Designing a minibinder against FliW

The target is flagellar assembly factor FliW from a Candidatus Pacearchaeota archaeon, possibly a single domain of the protein.

Target sequence: MKVIGFNFNKVSIEKKTEDFKEIKVNAPSIDIRDIKQVKSPVFSMKEDVFEVKFTYSVKYLPDIAEVSLAGSMLLVVDQKVSKELAKEWKNKKVPAEQRLFILNIIVRKATLKAIELEDELNLPTHIHIPTIKEIKDQE

Its site combines an extended segment, Ala27 to Arg33, with Trp89, a loop carrying Lys92 and Lys93, and a helix running through Arg99, Leu103 and Val107. The binder has 69 residues.

Starting binder: DIYLFALLFASAMPKEVKKKLDDFFDNPDTKKSVKVEFKLPDGSKLTIIAERPTDDGENVLRFKFQLTN

A model of the two together, with the target as the first chain:
Amino acid sequence: MKVIGFNFNKVSIEKKTEDFKEIKVNAPSIDIRDIKQVKSPVFSMKEDVFEVKFTYSVKYLPDIAEVSLAGSMLLVVDQKVSKELAKEWKNKKVPAEQRLFILNIIVRKATLKAIELEDELNLPTHIHIPTIKEIKDQE
Amino acid sequence: DIYLFALLFASAMPKEVKKKLDDFFDNPDTKKSVKVEFKLPDGSKLTIIAERPTDDGENVLRFKFQLTN
Repeated sequence: MKVIGFNFNKVSIEKKTEDFKEIKVNAPSIDIRDIKQVKSPVFSMKEDVFEVKFTYSVKYLPDIAEVSLAGSMLLVVDQKVSKELAKEWKNKKVPAEQRLFILNIIVRKATLKAIELEDELNLPTHIHIPTIKEIKDQE
Repeated sequence: DIYLFALLFASAMPKEVKKKLDDFFDNPDTKKSVKVEFKLPDGSKLTIIAERPTDDGENVLRFKFQLTN
């Protein structure tokens, strides 16, 4: 299973107020909105292509800011996985292996984009980025 | 670095936590939400909420992630 495409179709950040003393960042929220088979852009007799539509959002409380991302990815899967994926999505189920793969890709791509937007508007990052502590003796 | 969250999500999850998530996924008609928490190797706590909300008129699969120390 591999990803052959990833695209955001909504990239939005809004700082709703400049008047804040305290700010709380909510946990990011990910929606898998749709999983559907699409026409393959690559010739293959044994593989199918699926489009996964998703959103990623972060809210800064109290009503200070919001990050809203939406997009899709293209997955290449074998015929066995293809049948299982189509069947399970009818009930909003995603098989464990594909679920982990899809979520990891969304988190990786959306976290980077969201942090870029958050930094642009001088907001604290929504995920803790480990601080590289300088060893004082190395300066 | 980009894969750090993904690795922790996969490798640090205890069996019983994974079982709770799988029960949610395998029972879409009776399980609309699950909340699990577990400790990561660095001592922080990861909270995962998975849900199939019905109140917004759309059928989506939603995940919320919170990392606390």

Every structure and effect described here is computed, and none rests on a binding measurement. Each candidate carries binder substitutions chosen by a script and is compared with the parent, the best design so far. Its substitutions are carried forward only if it becomes the parent.

Q: What does Pro28Ala + Arg62Ala + Lys64Arg do?

A: It is predicted to be severely damaging, leaving no reliable placement on the target. In the parent, the binder's loop residue Pro28 rests on target Asn91 and Lys93. In the binder's third strand, Arg62 forms a salt bridge with target Asp31, and Lys64 touches target Ser29. Alanine cannot make that bridge, a plausible cause, though not an isolated one.

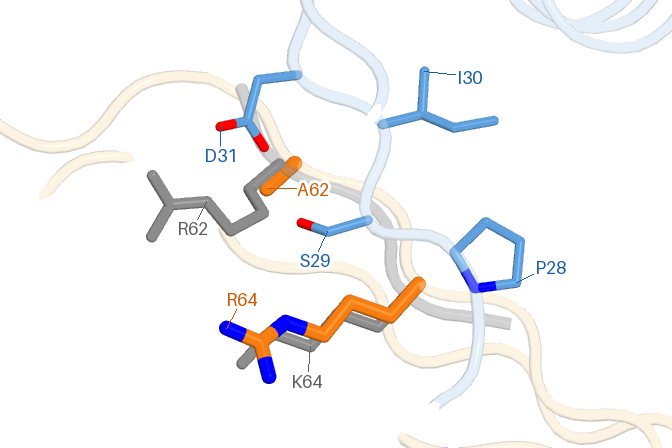
Arg62Ala and Lys64Arg by target Pro28, Ser29, Ile30 and Asp31, with old side chains gray, new ones orange and target residues blue. In every panel, a dashed line is a polar contact in that particular model; the text counts only contacts that most of the models share.

Q: How does Phe5Leu + Pro28Asp + Arg62Gln fare?

A: The prediction is again severely damaging, with no trustworthy pose. Leucine shrinks a loop side chain that lay against target Val107, aspartate replaces the rigid proline, and glutamine has no charge to offer target Asp31. Both candidates so far alter binder positions 28 and 62, so either could be responsible.

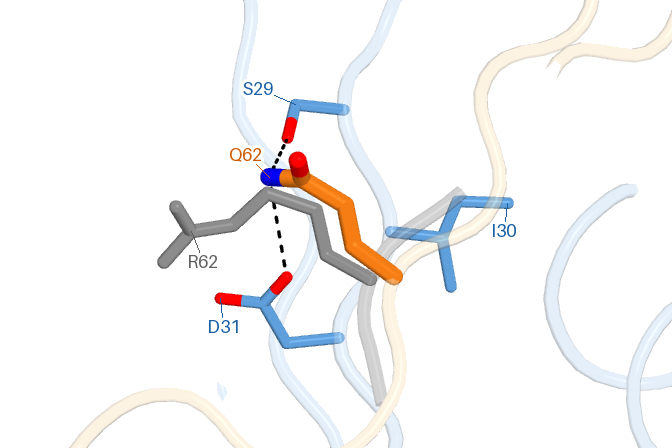
Arg62Gln by target Ser29, Ile30 and Asp31.

Q: What happens with Asp29Lys?

A: This is predicted to be advantageous, and it becomes the parent. The loop aspartate had no consistent target contact, and the lysine only grazes target Asn91. Binder Phe5 leaves target Val107, and binder Asp22 loses its salt bridge to target Arg99. These contacts do not explain the gain.

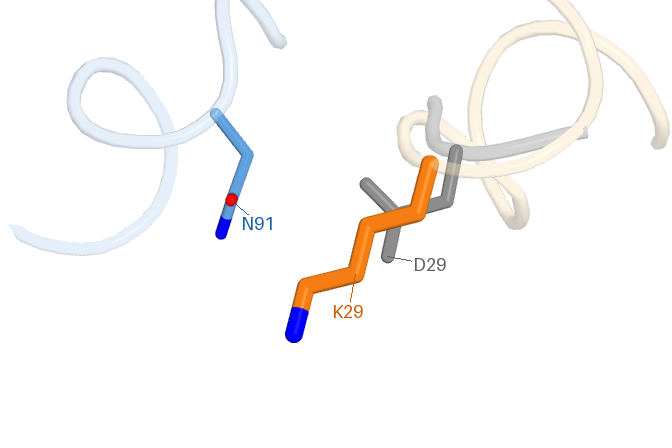
Asp29Lys by target Asn91.

Q: What is the effect of Ile2Glu + Leu61Phe?

A: The pair is predicted to be severely damaging, and the binder's position becomes uncertain. Ile2, near the binder's N-terminus, lay against target Thr111. Leu61, in the third strand, shared backbone hydrogen bonding with target Ile32 and nestled against it and Trp89. A ring may crowd that spot, or glutamate may suit the other poorly.

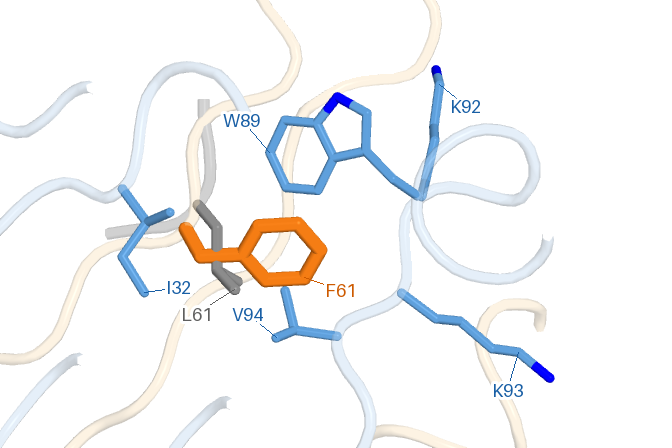
Leu61Phe by target Ile32, Trp89, Lys92, Lys93 and Val94.

Q: How does Phe5Pro + Asn59Glu compare?

A: It is predicted to be advantageous and is adopted as the parent. Neither residue at binder position 5 holds a contact. Loop residue Glu59 lies against target Lys92 as the asparagine did. Opposite charges may help, although no salt bridge appears, or proline may stiffen the N-terminal loop. The gain comes despite binder Glu58 losing its bridge to target Arg33, and binder Phe65 its backbone bond to target Pro28.

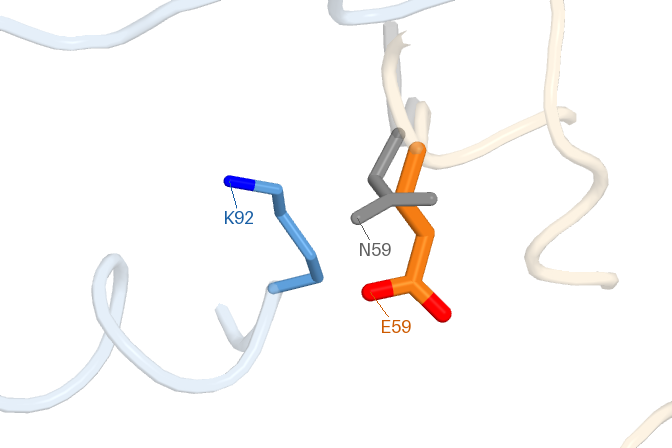
Asn59Glu by target Lys92.

Q: What does Arg62Ile + Phe65His do?

A: A severely damaging effect is predicted, with no dependable pose. Both changes fall in the third strand. Isoleucine cannot bridge to target Asp31, and histidine is more polar than the phenylalanine that covered target Ile30. Suspicion of position 62 grows, but either loss could matter.

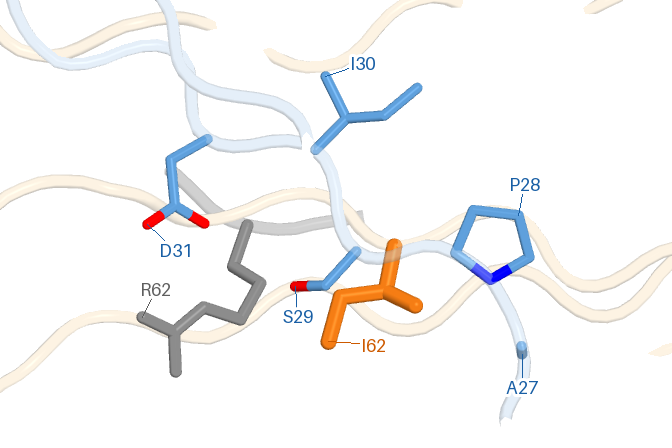
Arg62Ile, overlaid on the parent's pose, by target Ala27 through Asp31.

Q: How does Leu7Asn + Arg52Lys fare?

A: This combination is predicted to be severely damaging. Binder Leu7 touched target Leu103, and binder Arg52 hydrogen-bonded to the backbone of target Lys92. Neither new loop residue keeps a contact. The binder shifts, reaching target Leu100 and Asn104 but losing the bridge from its Asp55 to target Arg33. Lysine may lack the reach and bonding geometry of arginine.

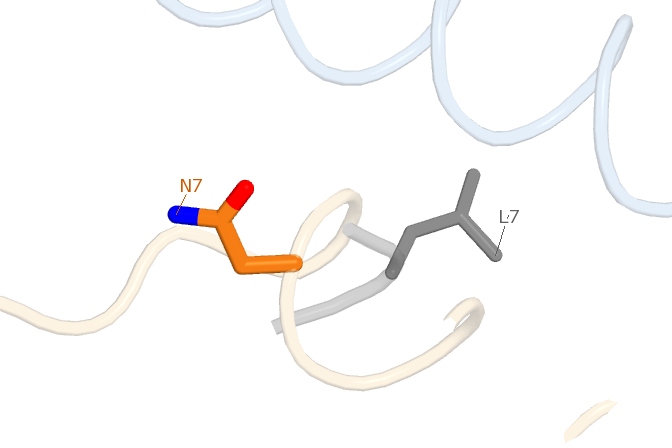
Leu7Asn, with the parent overlaid on the new pose and no target residue near enough to show.

Q: What happens with Val60Ile?

A: It is predicted to be tolerated, bringing no real change. Just before the third strand, either side chain leans on target Asp31 and Arg33, so the extra carbon seems to add little. Binder Asp55 moves away from the like charge of target Asp31, without evident benefit.

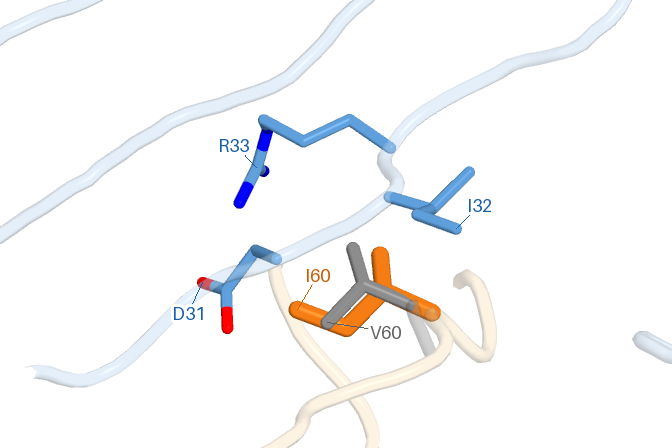
Val60Ile by target Asp31, Ile32 and Arg33.

Q: What is the effect of Phe25Trp + Val60Ile?

A: This too is predicted to be tolerated, and the parent stays. In the binder's helix, Phe25 lay against target Arg99. The larger tryptophan also reaches target Lys93, and its backbone hydrogen-bonds to that residue. Ile60 behaves as before. More contact does not necessarily make a better design.

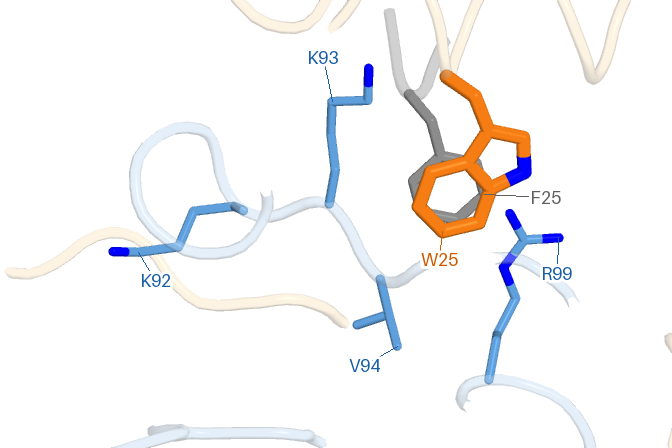
Phe25Trp by target Lys92, Lys93, Val94 and Arg99.

Q: How does Gln66Trp compare?

A: The substitution is predicted to be tolerated, with no gain. Late in the third strand, glutamine only brushed target Ala27, while tryptophan sits more fully against it. So small a partner probably buries little of the ring.

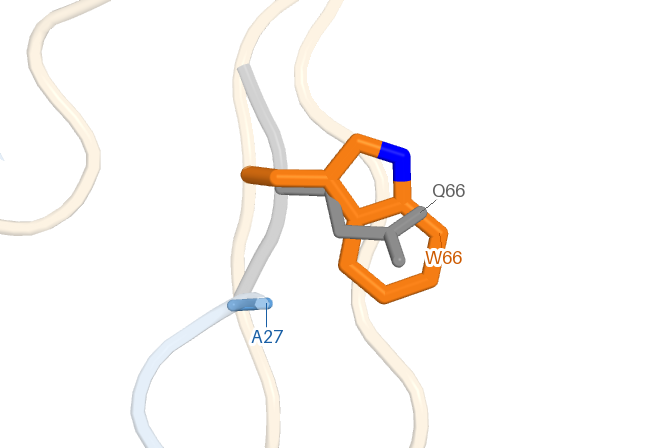
Gln66Trp by target Ala27.

Q: What does Leu7Glu + Phe25Trp + Lys31Ile do?

A: Together they are predicted to be advantageous, giving a new parent. Trp25 again engages target Lys93 and Arg99. Binder position 31 has no lasting contact either way, Glu7 gives up target Leu103, and binder Val60 leaves target Asp31. Tryptophan brought no gain earlier, so it cannot simply take the credit. Leu7 appears dispensable, which points toward Arg52Lys in the earlier setback.

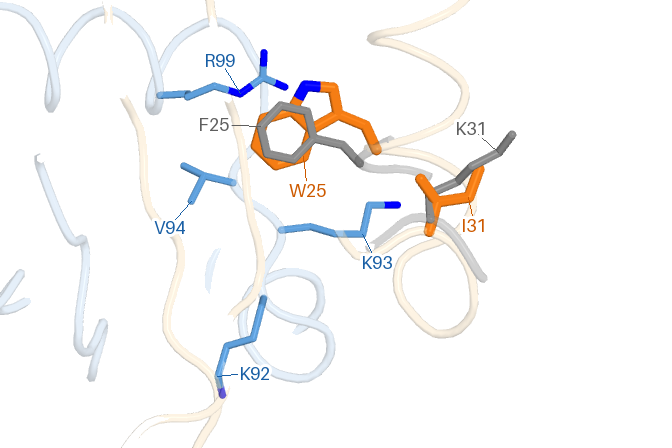
Phe25Trp and Lys31Ile, with target Lys92, Lys93, Val94 and Arg99.

Q: How does Val60Ile fare on this parent?

A: Once more it is predicted to be tolerated and is not kept. Valine here touches only target Arg33, and isoleucine restores the contact with target Asp31. Either branched side chain seems adequate.

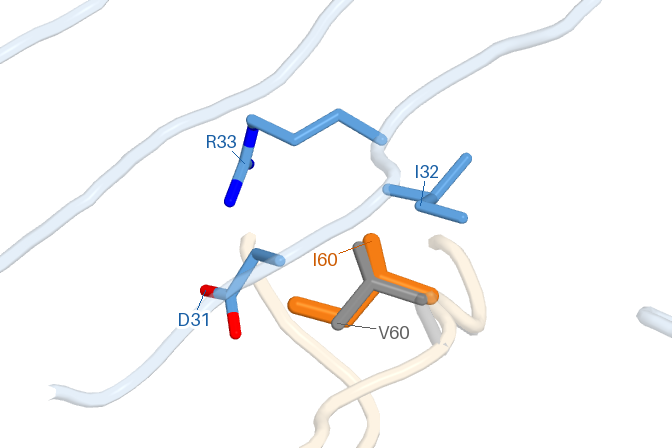
Val60Ile by target Asp31, Ile32 and Arg33.

Q: What happens with Leu4Asn + Lys20Ala?

A: The pair is predicted to be tolerated, leaving the parent in place. Binder Leu4 touched target Val107 and bonded through its backbone to target Asn104, and asparagine does neither. Position 20, in the binder's helix, has no steady contact before or after. The pose moves, bringing binder Phe9 onto target Val107 and binder Asp22 back to target Arg99, while Trp25 loses its backbone bond. Gains and losses may cancel.

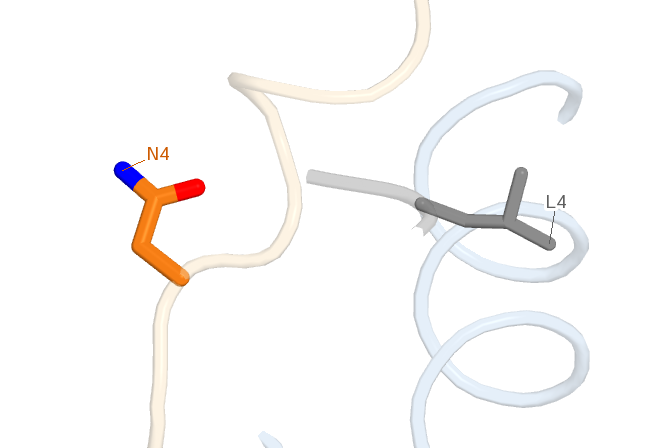
Leu4Asn, with the parent overlaid on the new pose and no target residue near enough to show.

Q: What is the effect of Leu4Asn + Glu51Gln?

A: Here the prediction is severely damaging. Asn4 again lets go of the target, and position 51, in the binder's second strand, holds no contact in either form. Nearby, binder Glu58 replaces Asp55 at target Arg33 but approaches the like charge of target Asp31, and binder Glu59 leaves target Lys92. Since Asn4 was just tolerated, Glu51Gln is the likelier cause, perhaps by disturbing the adjoining loop.

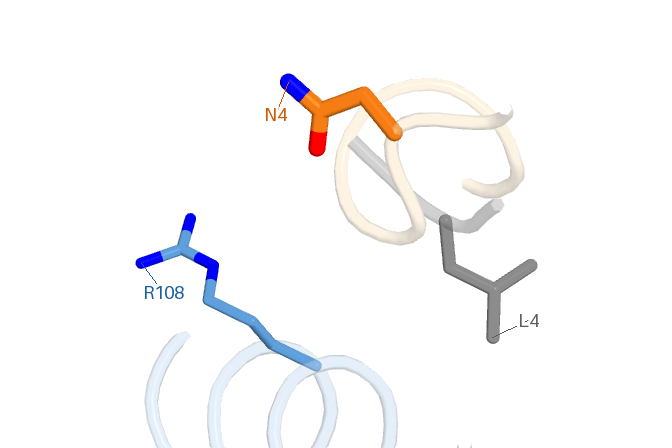
Leu4Asn, with the parent overlaid on the new pose, by target Arg108.

Q: How does Leu4Asn + Phe38Tyr compare?

A: This pairing is predicted to be advantageous and becomes the parent. Asn4 drops the leucine's contacts, and neither ring at position 38, in the binder's first strand, engages the target. The binder shifts, costing Trp25 its backbone bond, while binder Phe9 settles onto target Leu103 and Val107 and bonds through its backbone to target Asn104. That seating may explain the gain, though neither substitution is tested alone.

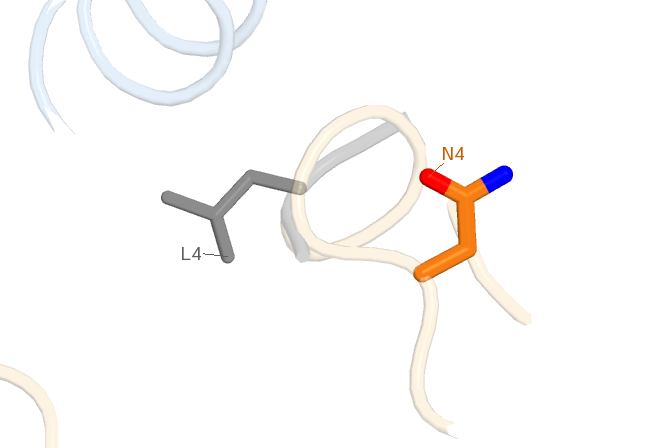
Leu4Asn, with the parent overlaid on the new pose and no target residue near enough to show.

Q: What does Phe9Tyr do?

A: It is predicted to be damaging. The loop phenylalanine sat among target Ile30, Leu103 and Val107, but tyrosine holds no contact, and the backbone bond to target Asn104 goes too. Binder Phe65 also leaves target Tyr56. This nonpolar patch probably has no room or partner for a hydroxyl.

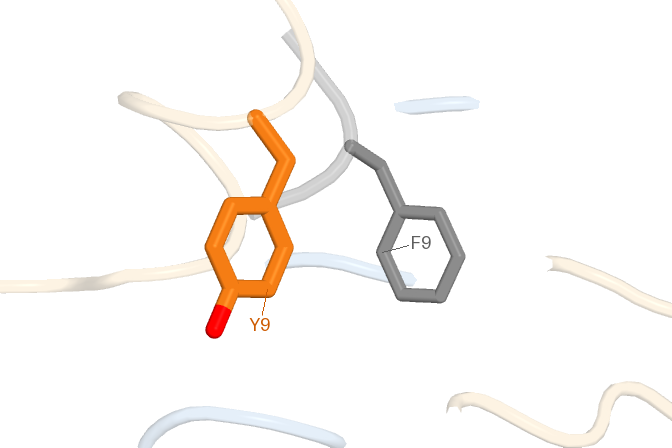
Phe9Tyr, with the parent overlaid on the new pose and no target residue near enough to show.

Q: How does Glu51Gln + Gln66Lys fare?

A: The predicted effect is severely damaging. Lys66 still touches target Ala27 but lacks the glutamine's hydrogen bond to its backbone. Gln51 stays clear of the target, and binder Phe9 loses target Asn104 and Val107. Both candidates with Glu51Gln fare badly, suggesting an indirect role for the glutamate.

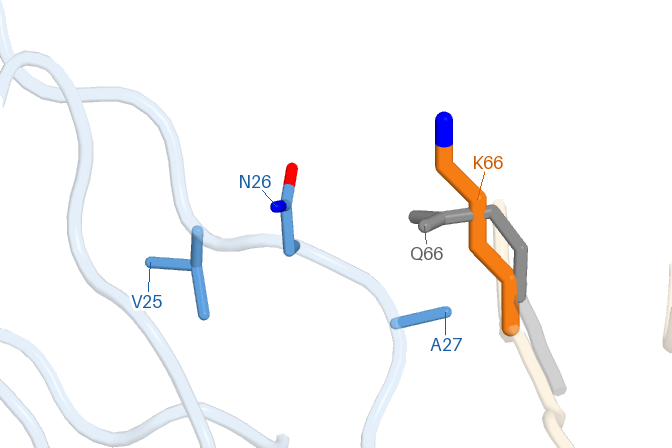
Gln66Lys by target Val25, Asn26 and Ala27.

Q: What happens with Ala6Lys + Arg62His?

A: It is predicted to be severely damaging, and no credible pose remains. Binder Ala6 skimmed target Asn104 and Arg108, so lysine could meet a like charge there. Histidine, short and mostly uncharged, is a poor stand-in for arginine opposite target Asp31. Every Arg62 replacement has accompanied a lost pose, though always alongside other substitutions.

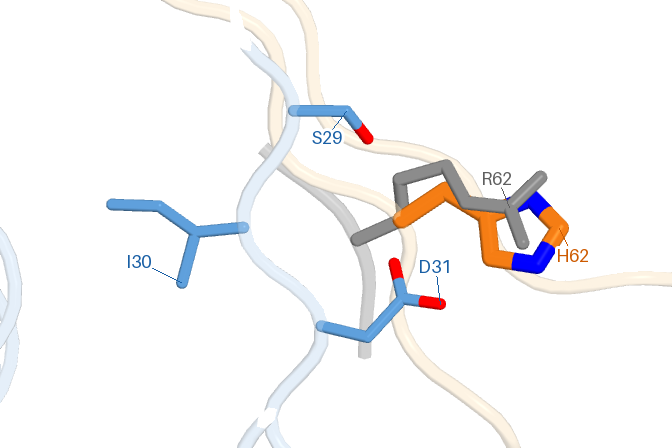
Arg62His, overlaid on the parent's pose, by target Ser29, Ile30 and Asp31.

Q: What is the effect of Phe9His + Lys64Asp?

A: A severely damaging result is predicted. Histidine, like tyrosine, leaves the nonpolar patch, consistent with a dislike of polar rings there. Asp64 keeps touching target Ser29 and adds a hydrogen bond to it, but brings negative charge toward target Asp31. The pose slips, breaking the bridges from binder Asp22 and Asp26 to target Arg99 and the backbone bond from binder Phe65 to target Pro28.

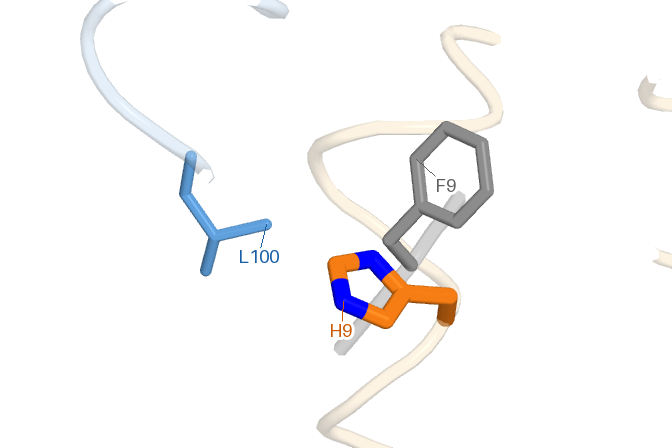
Phe9His, with the parent overlaid on the new pose, by target Leu100.

The best design overall carries Leu4Asn + Phe5Pro + Leu7Glu + Phe25Trp + Asp29Lys + Lys31Ile + Phe38Tyr + Asn59Glu. It is predicted to be far better than the start, with a confidently modelled interface.

Final binder: DIYNPAELFASAMPKEVKKKLDDFWDNPKTIKSVKVEYKLPDGSKLTIIAERPTDDGEEVLRFKFQLTN

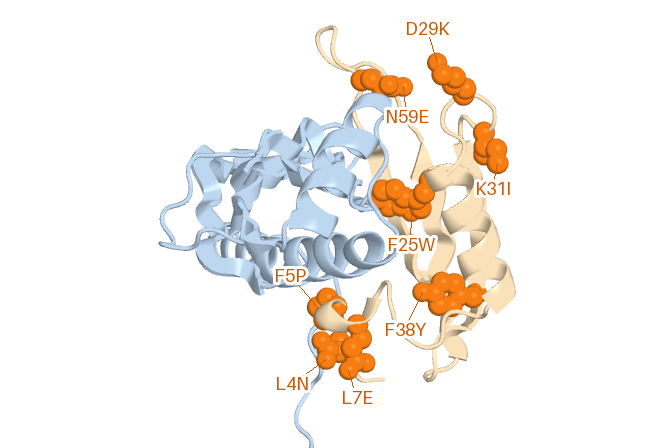
The final complex, with the target pale blue, the binder pale orange and side chains that differ from the start as orange spheres.

What does this target want? The predictions favor a strand in which binder Leu61, Phe63 and Phe65 pair their backbones with target Ile32, Ile30 and Pro28, laying nonpolar side chains on target Trp89, Leu103 and Tyr56, among others. They favor binder Arg62 opposite target Asp31, and a nonpolar ring at binder position 9 among target Ile30, Leu103 and Val107.

Around this core, the favored design has acidic Asp22 and Asp26 facing target Arg99 with an aromatic residue at position 25, Asp55 facing target Arg33, and Arg52 and Glu59 beside target Lys92. Binder position 60 accepts valine or isoleucine, and position 66 accepted tryptophan on an earlier parent.

The predictions argue against polar rings at binder position 9 and against replacing Arg62 or Glu51. They also urge caution with Arg52, Leu61 and Phe65. Of these warnings, only Phe9Tyr rests on a substitution made alone.